Nanobody design against a bacterial MmcQ/YjbR family DNA-binding protein

Target sequence: MKDRLLAKPEAELDYPFGPDAAVFKVQGKMFALLYQRGGSECVNLKCDPHEAVGLRDLFAAVTPGYHMNKRHWNSVRLDGSVPDGELQRMIDQSYTLVVRGLPAATRRGLEARHGRAALYGVTA

Starting nanobody (VHH, 116 residues): QLQLVESGGGLVQAGGSLRLSCTASGSNFAMGWFRQGPGKEREFVAVIFVDDGSTYYVDSVKGRFTISRDNAKNTLYLQMNSLKSEDTAVYYCAAYEDDENVPQYWGKGTRVTVSS

Backbone model:
Amino acid sequence: MKDRLLAKPEAELDYPFGPDAAVFKVQGKMFALLYQRGGSECVNLKCDPHEAVGLRDLFAAVTPGYHMNKRHWNSVRLDGSVPDGELQRMIDQSYTLVVRGLPAATRRGLEARHGRAALYGVTA
Amino acid sequence: QLQLVESGGGLVQAGGSLRLSCTASGSNFAMGWFRQGPGKEREFVAVIFVDDGSTYYVDSVKGRFTISRDNAKNTLYLQMNSLKSEDTAVYYCAAYEDDENVPQYWGKGTRVTVSS
């Protein structure tokens, strides 16, 4: 999981709460939190509020963001019940939402260094 | 503006105990303790999350320090046991008002000195 999160452009790992919670940032803004809860590895990911509710209805392993704003964040239990492709889409969306929320100059710098496809994916 | 007021600092011998208190109001996202030792940068010590009361600690204080909150008194505590000389620092109460990993409000600090 750490390697997947660090694969996002300019992703940085930090431990602002000590060793038991790993924070992944882009330009100082968190896009993922990785931790243990109830004997399972869990990841918190940012999500569109309407989509977040839908994902919670679809997957028992997806719950309102633990330690997060519950409107904008989901917690995903990494027990294998969420298909890998869906998990990857959730990771990509979280990163994209955080990048789109960055100050315009910062966001344009990322776009110049990495290109829009690396930051936002391929539009359908 | 949220105001945070620490108390309970002082001089204590190595192996001793102190309890720090911090008065605060409001429904914060989380509350924590940081410390700044002589010639060092401010470092994270402990945090308690409002949603379920779960706690996280820096490794150097695990098993010795306990963070807690009394919701009825709006008071944050840090129980410090088995104190060591390296725990000597100014201790700051901190409040997280959002889901960022950086506190938005800080107290003025309370000094803890651990003598050998």

The starting site lay mainly on two target loops, P16 to A21 and Y66 to N69. On the first, target F17 was surrounded by binder F44, V47, F49, Y56, Y96 and N101. On the second, target H67 lay against binder F49 and formed hydrogen bonds with binder D51, S54 and Y56. Numbering runs sequentially along each chain and follows no antibody scheme. All structures and binding outcomes here were computed, and none was checked by experiment.

Relative to the running best, at this point the starting design, Y56F was predicted to bind far worse. Binder Y56 had rested against target F17, D20, A21 and H67 and hydrogen bonded to H67, whereas the mutant could not be placed reliably on the target. Phenylalanine keeps the ring and lacks only the hydroxyl, which suggested that the bond to the histidine mattered.

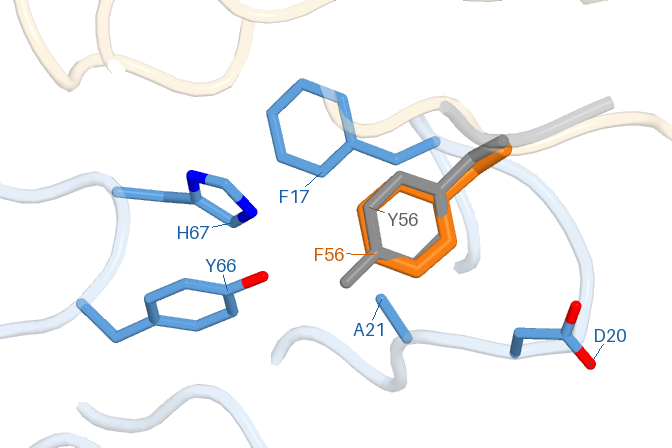
Y56F with target F17, D20, A21, Y66 and H67, showing the old side chain in gray, the new one in orange and target residues in blue. Dashes in these pictures mark polar contacts in a single prediction; only those that persist from model to model count as bonds in the text.

As a variant of the running best, F49Q was a much weaker binder in the prediction. Binder F49 had touched both target F17 and H67, bridging the loops, and no dependable complex emerged with glutamine. A flexible, polar amide was probably a poor substitute for a ring lying against other rings.

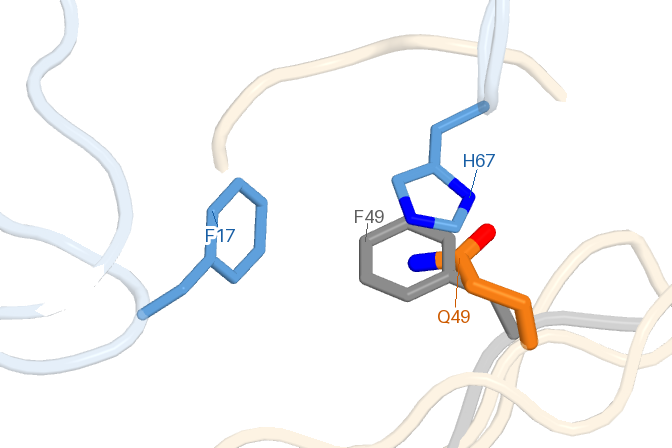
F49Q laid onto the earlier design's pose, with target F17 and H67.

With N28T, D51S and D98S together, the binder was expected to hold the target far less avidly. Only binder D51 had made steady contact, hydrogen bonding to the backbone and side chain of target H67. The mutant's position on the target was uncertain, and the loss could not be assigned to any one replacement.

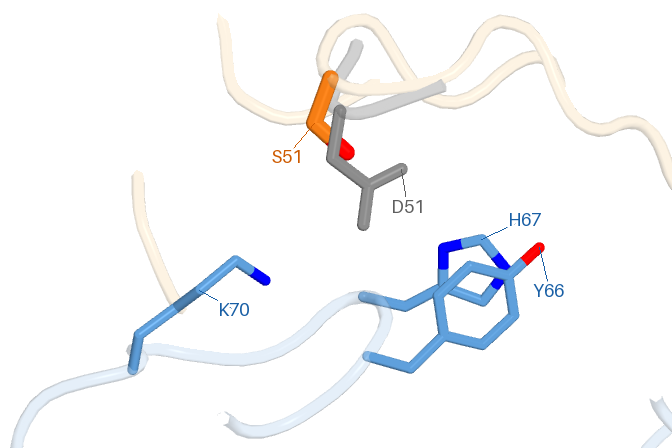
D51S laid onto the earlier design's pose, with target Y66, H67 and K70.

Y56V was evaluated next and was modelled as a far looser binder than the running best. No convincing bound arrangement was found. Valine has neither the reach that had let tyrosine cover target F17, D20 and A21 nor a group to bond with target H67, so both packing and polar contact may have suffered.

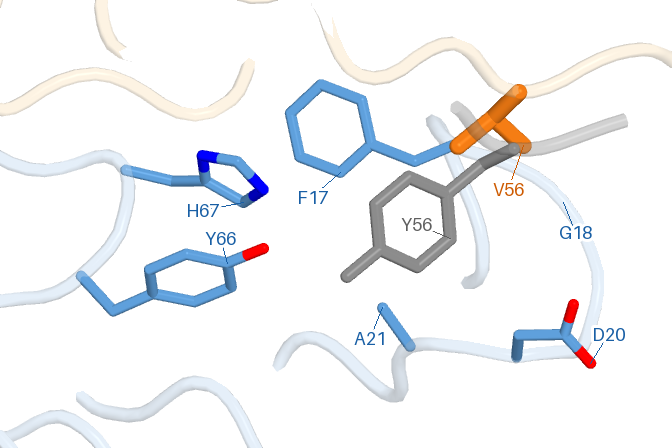
Y56V with target F17, G18, D20, A21, Y66 and H67.

Compared with the running best, F49T had far worse predicted binding, and the mutant found no well-defined position. Threonine is short and partly polar, and it presumably could not fill the space that phenylalanine had occupied beside target F17 and H67.

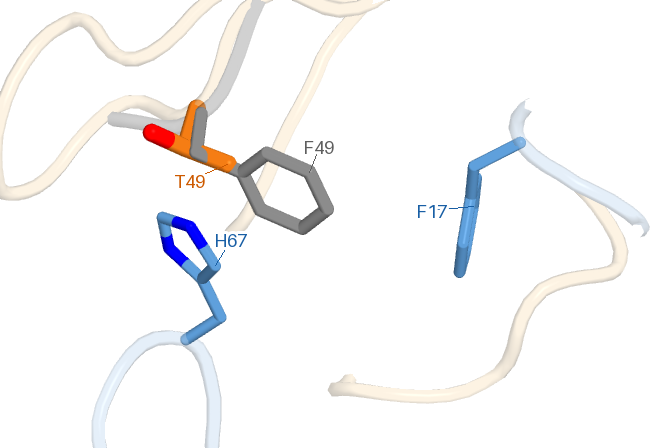
F49T laid onto the earlier design's pose, with target F17 and H67.

The F49I variant was computed to be a much weaker binder. Isoleucine kept the position hydrophobic, yet the complex was again unresolved. Hydrophobicity alone therefore seemed insufficient next to target F17 and H67, where the flat shape of phenylalanine probably counted too.

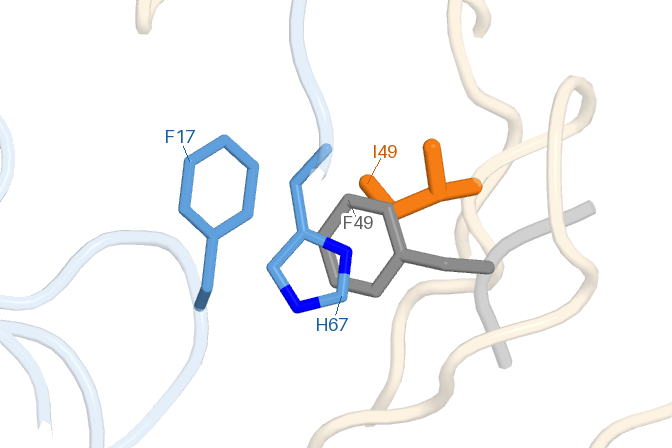
F49I with target F17 and H67.

With N101D, the binder was predicted to bind more avidly. The asparagine had simply rested on target P16 and F17. Aspartate kept those contacts, reached target V23 and formed a salt bridge with target K25. It also sat near the like charge of target D14, but the gains apparently outweighed that repulsion. This mutant became the running best.

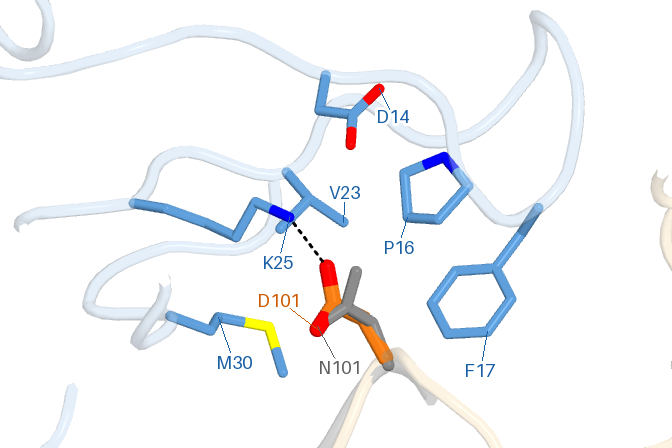
N101D with target D14, P16, F17, V23, K25 and M30.

The next mutant combined F29L, F49S and D99S, and its modelled binding was far looser than that of the running best. Binder F29 had lain against target H67 and M68, and binder F49 against target F17 and H67. Binder D99 had hydrogen bonded to target W73 and the backbone of target N69. No trustworthy complex remained. Losing F49 could have been enough, given the earlier mutants, but the effects were not separated.

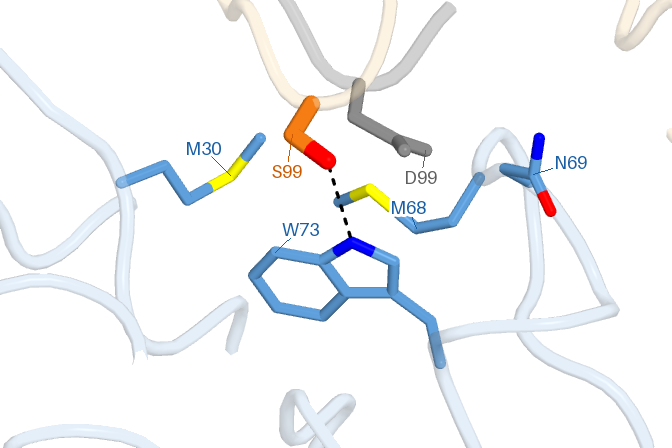
D99S with target M30, M68, N69 and W73.

Relative to the running best, D51N with Y56W and D101V was predicted to bind far worse. Binder D51 had held target H67 by hydrogen bonds and, in this background, target K70 by a salt bridge, while asparagine only grazed that loop. Binder W56 reached target L33 and Y35 but lacked the hydrogen bond to H67. Binder V101 touched target P16, V23 and M30 but could not pair with K25. The new packing seemingly failed to repay the lost polar contacts, although no single replacement could be blamed.

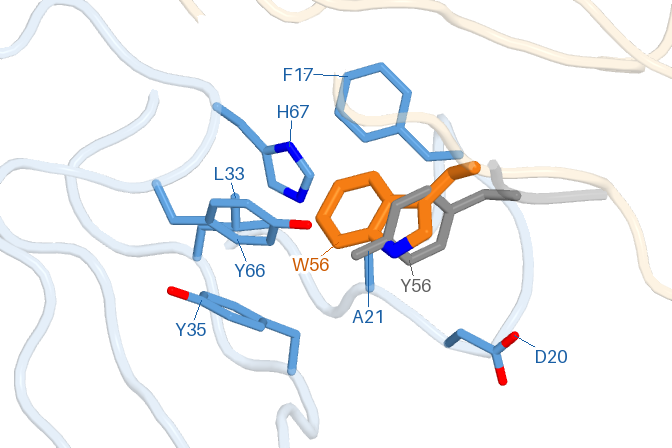
Y56W with target F17, D20, A21, L33, Y35, Y66 and H67.

As a lone change to the running best, D51S gave a weaker predicted binder. Serine only brushed target H67, without the aspartate's hydrogen bonds or its salt bridge to target K70. Binder D52 and S54 also lost their hydrogen bonds to target Y66, suggesting that in this background the aspartate helped hold its neighbours in place.

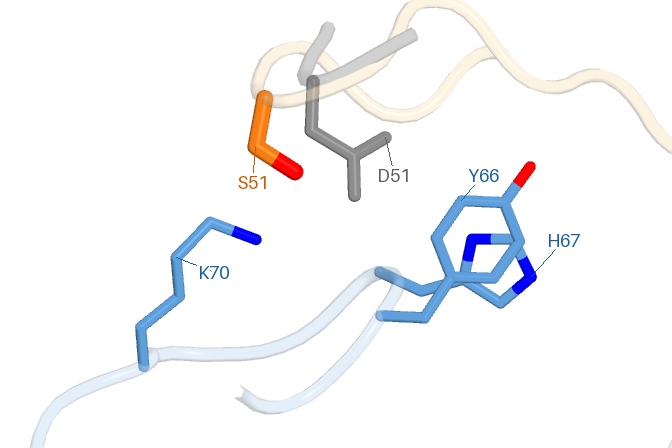
D51S with target Y66, H67 and K70.

With Y96W, the binder was expected to bind much less avidly. Binder Y96 had formed part of the wall around target F17, and the mutant could not be positioned with any certainty. The larger indole may have crowded that pocket.

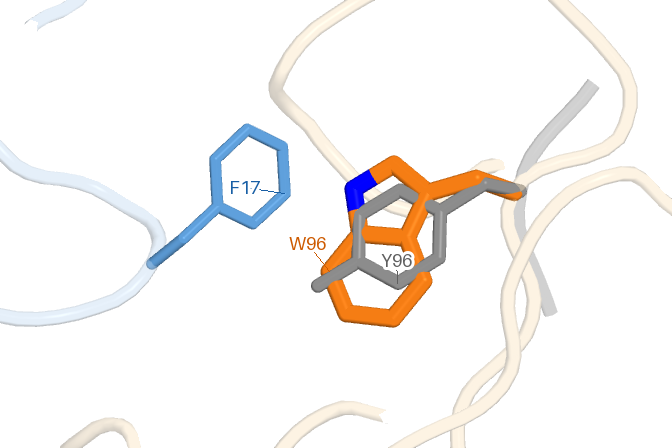
Y96W with target F17.

When F49Y was evaluated, the result was a far looser binder than the running best in the computed comparison. The nanobody took a different pose, in which the new tyrosine lay against target K70 and R71 and hydrogen bonded to the K70 backbone, away from target F17 and H67. The original pocket probably had no room or partner for the added hydroxyl.

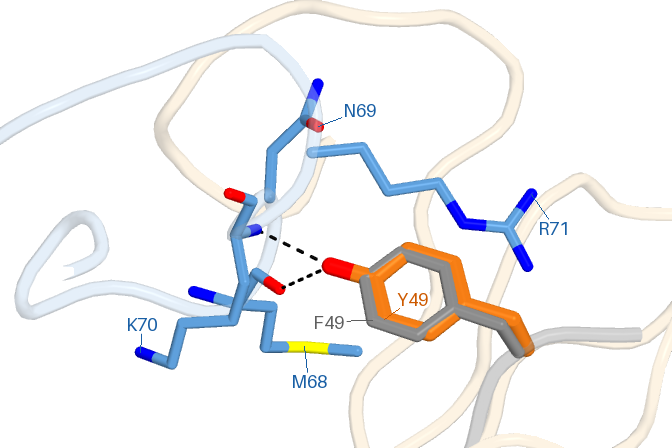
F49Y, with the old binder laid onto the new pose, beside target M68, N69, K70 and R71.

Relative to the running best, P103W was predicted to bind better. Proline had made no lasting contact, whereas tryptophan packed against target P16 and F17 and hydrogen bonded to the P16 backbone. Nearby, binder E100 gained a backbone hydrogen bond with target M30 and a salt bridge with target K46, though binder Y56 lost its packing on target F17 and D20. An indole offers a broad face and a hydrogen bond donor, which plausibly suited this hydrophobic loop and its backbone carbonyl. P103W was carried forward with N101D.

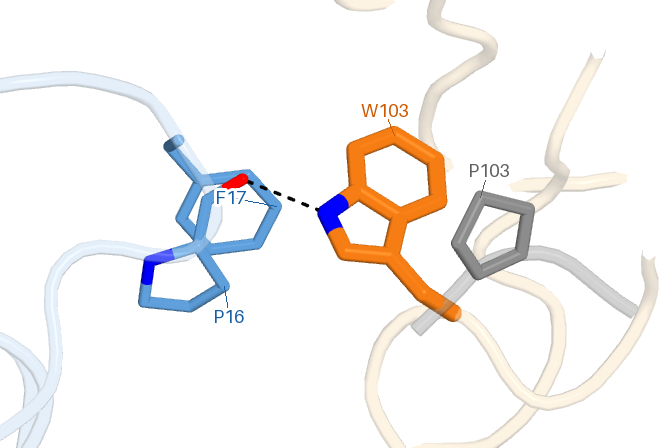
P103W with target P16 and F17.

As a variant of the new running best, M31E was modelled as a weaker binder. Neither side chain steadily touched the target, so the contacts did not explain the result. A charge here may have disturbed the nanobody's own packing.

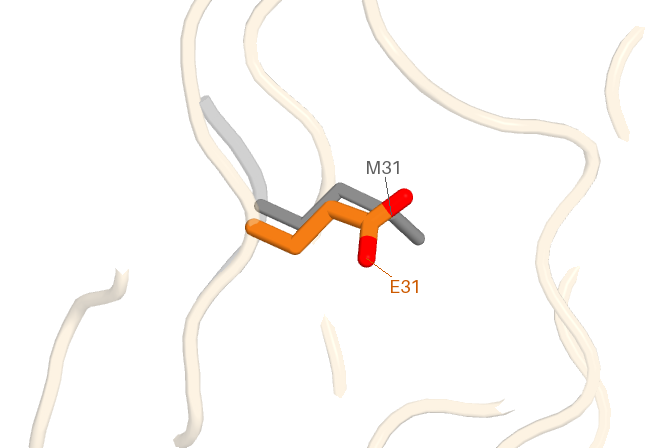
M31E, with no target residue close enough to be drawn.

With N28T alone, predicted binding was less avid. This binder position had no stable contact with the target before or after, and the interface offered no explanation.

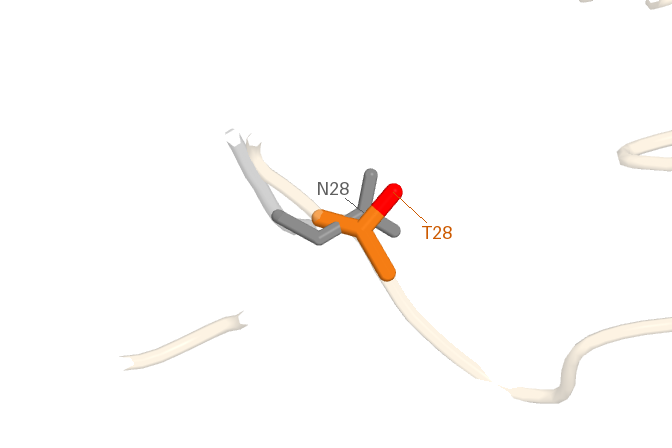
N28T, with no target residue near enough to be drawn.

D51S, E97D and E100R were evaluated together, giving a tighter predicted binder than the running best. Binder S51 now hydrogen bonded to the backbone of target H67 and M68, while binder D52 took over the salt bridge to target K70 and also bonded to the H67 backbone. Binder F29 gained contact with target F17. Binder position 97 made no steady contact in either form, and R100 only skimmed target G28 and K29, giving up the glutamate's bonds to target M30 and K46. Since D51S alone had been unfavorable in an earlier background, the serine's value probably depended on its surroundings, and no one replacement could be credited. All three were carried forward.

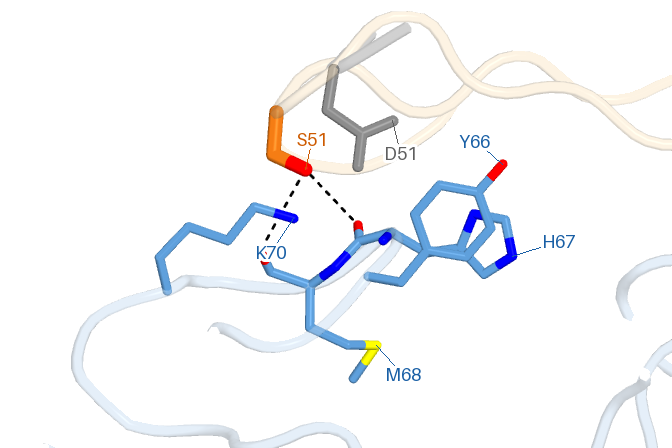
D51S with target Y66, H67, M68 and K70.

Against that running best, V47F with Y56T and D101Y was computed to bind far worse. Binder V47 had touched target F17, and binder Y56 had hydrogen bonded to target H67. Binder D101 had by now shifted to a salt bridge with target K29 and hydrogen bonds with target K25 and M30. The mutant had no reliable placement. Crowding near target F17 and the loss of either polar anchor were all plausible causes.

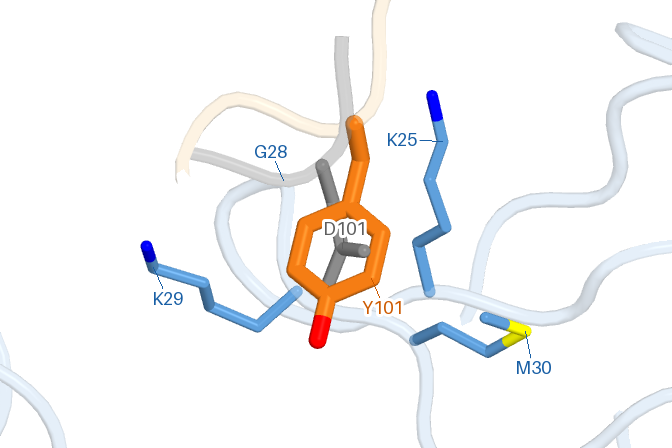
D101Y with target K25, G28, K29 and M30.

As a variant of the running best, F49W was a weaker binder in the prediction. Tryptophan still lay against target F17 and H67, but binder F29 lost its contact with F17. The setback was smaller than for the other replacements at position 49, though those were made in earlier backgrounds. A large ring without a hydroxyl could apparently occupy the site, but fitted less well than phenylalanine.

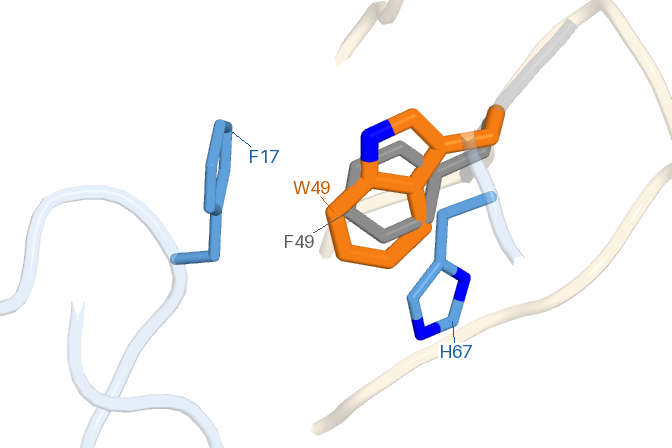
F49W with target F17 and H67.

The best design overall carried D51S, E97D, E100R, N101D and P103W. It was predicted to bind far better than the start, with a confidently modelled interface.

Final sequence: QLQLVESGGGLVQAGGSLRLSCTASGSNFAMGWFRQGPGKEREFVAVIFVSDGSTYYVDSVKGRFTISRDNAKNTLYLQMNSLKSEDTAVYYCAAYDDDRDVWQYWGKGTRVTVSS

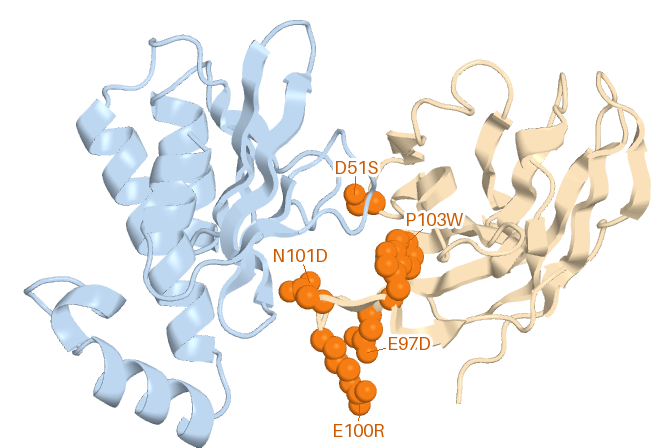
The whole final complex, with the target in pale blue, the binder in pale orange and the side chains that differ from the start as orange spheres.

The predictions favored a binder that enclosed target F17 in a largely aromatic pocket, built from binder F29, F44, V47, F49, Y96 and W103, with the tryptophan also bonding to the backbone of target P16. Phenylalanine at binder position 49 and tyrosine at 56 outperformed every alternative tried, the tyrosine probably because its hydroxyl bonded to target H67. Along the target loop from Y66 to K70, they favored small polar side chains at binder 51, 52 and 54, with an aspartate placed to meet K70. They also favored aspartate at binder 101, near target K25 and K29.

The changes to avoid, on these predictions, were shrinking, enlarging or hydroxylating binder F49, removing the hydroxyl of binder Y56 and enlarging binder Y96. Serine at binder 51 was favored only alongside the other final replacements. Binder N28 and M31 were better left as they were, even though neither steadily touched the target.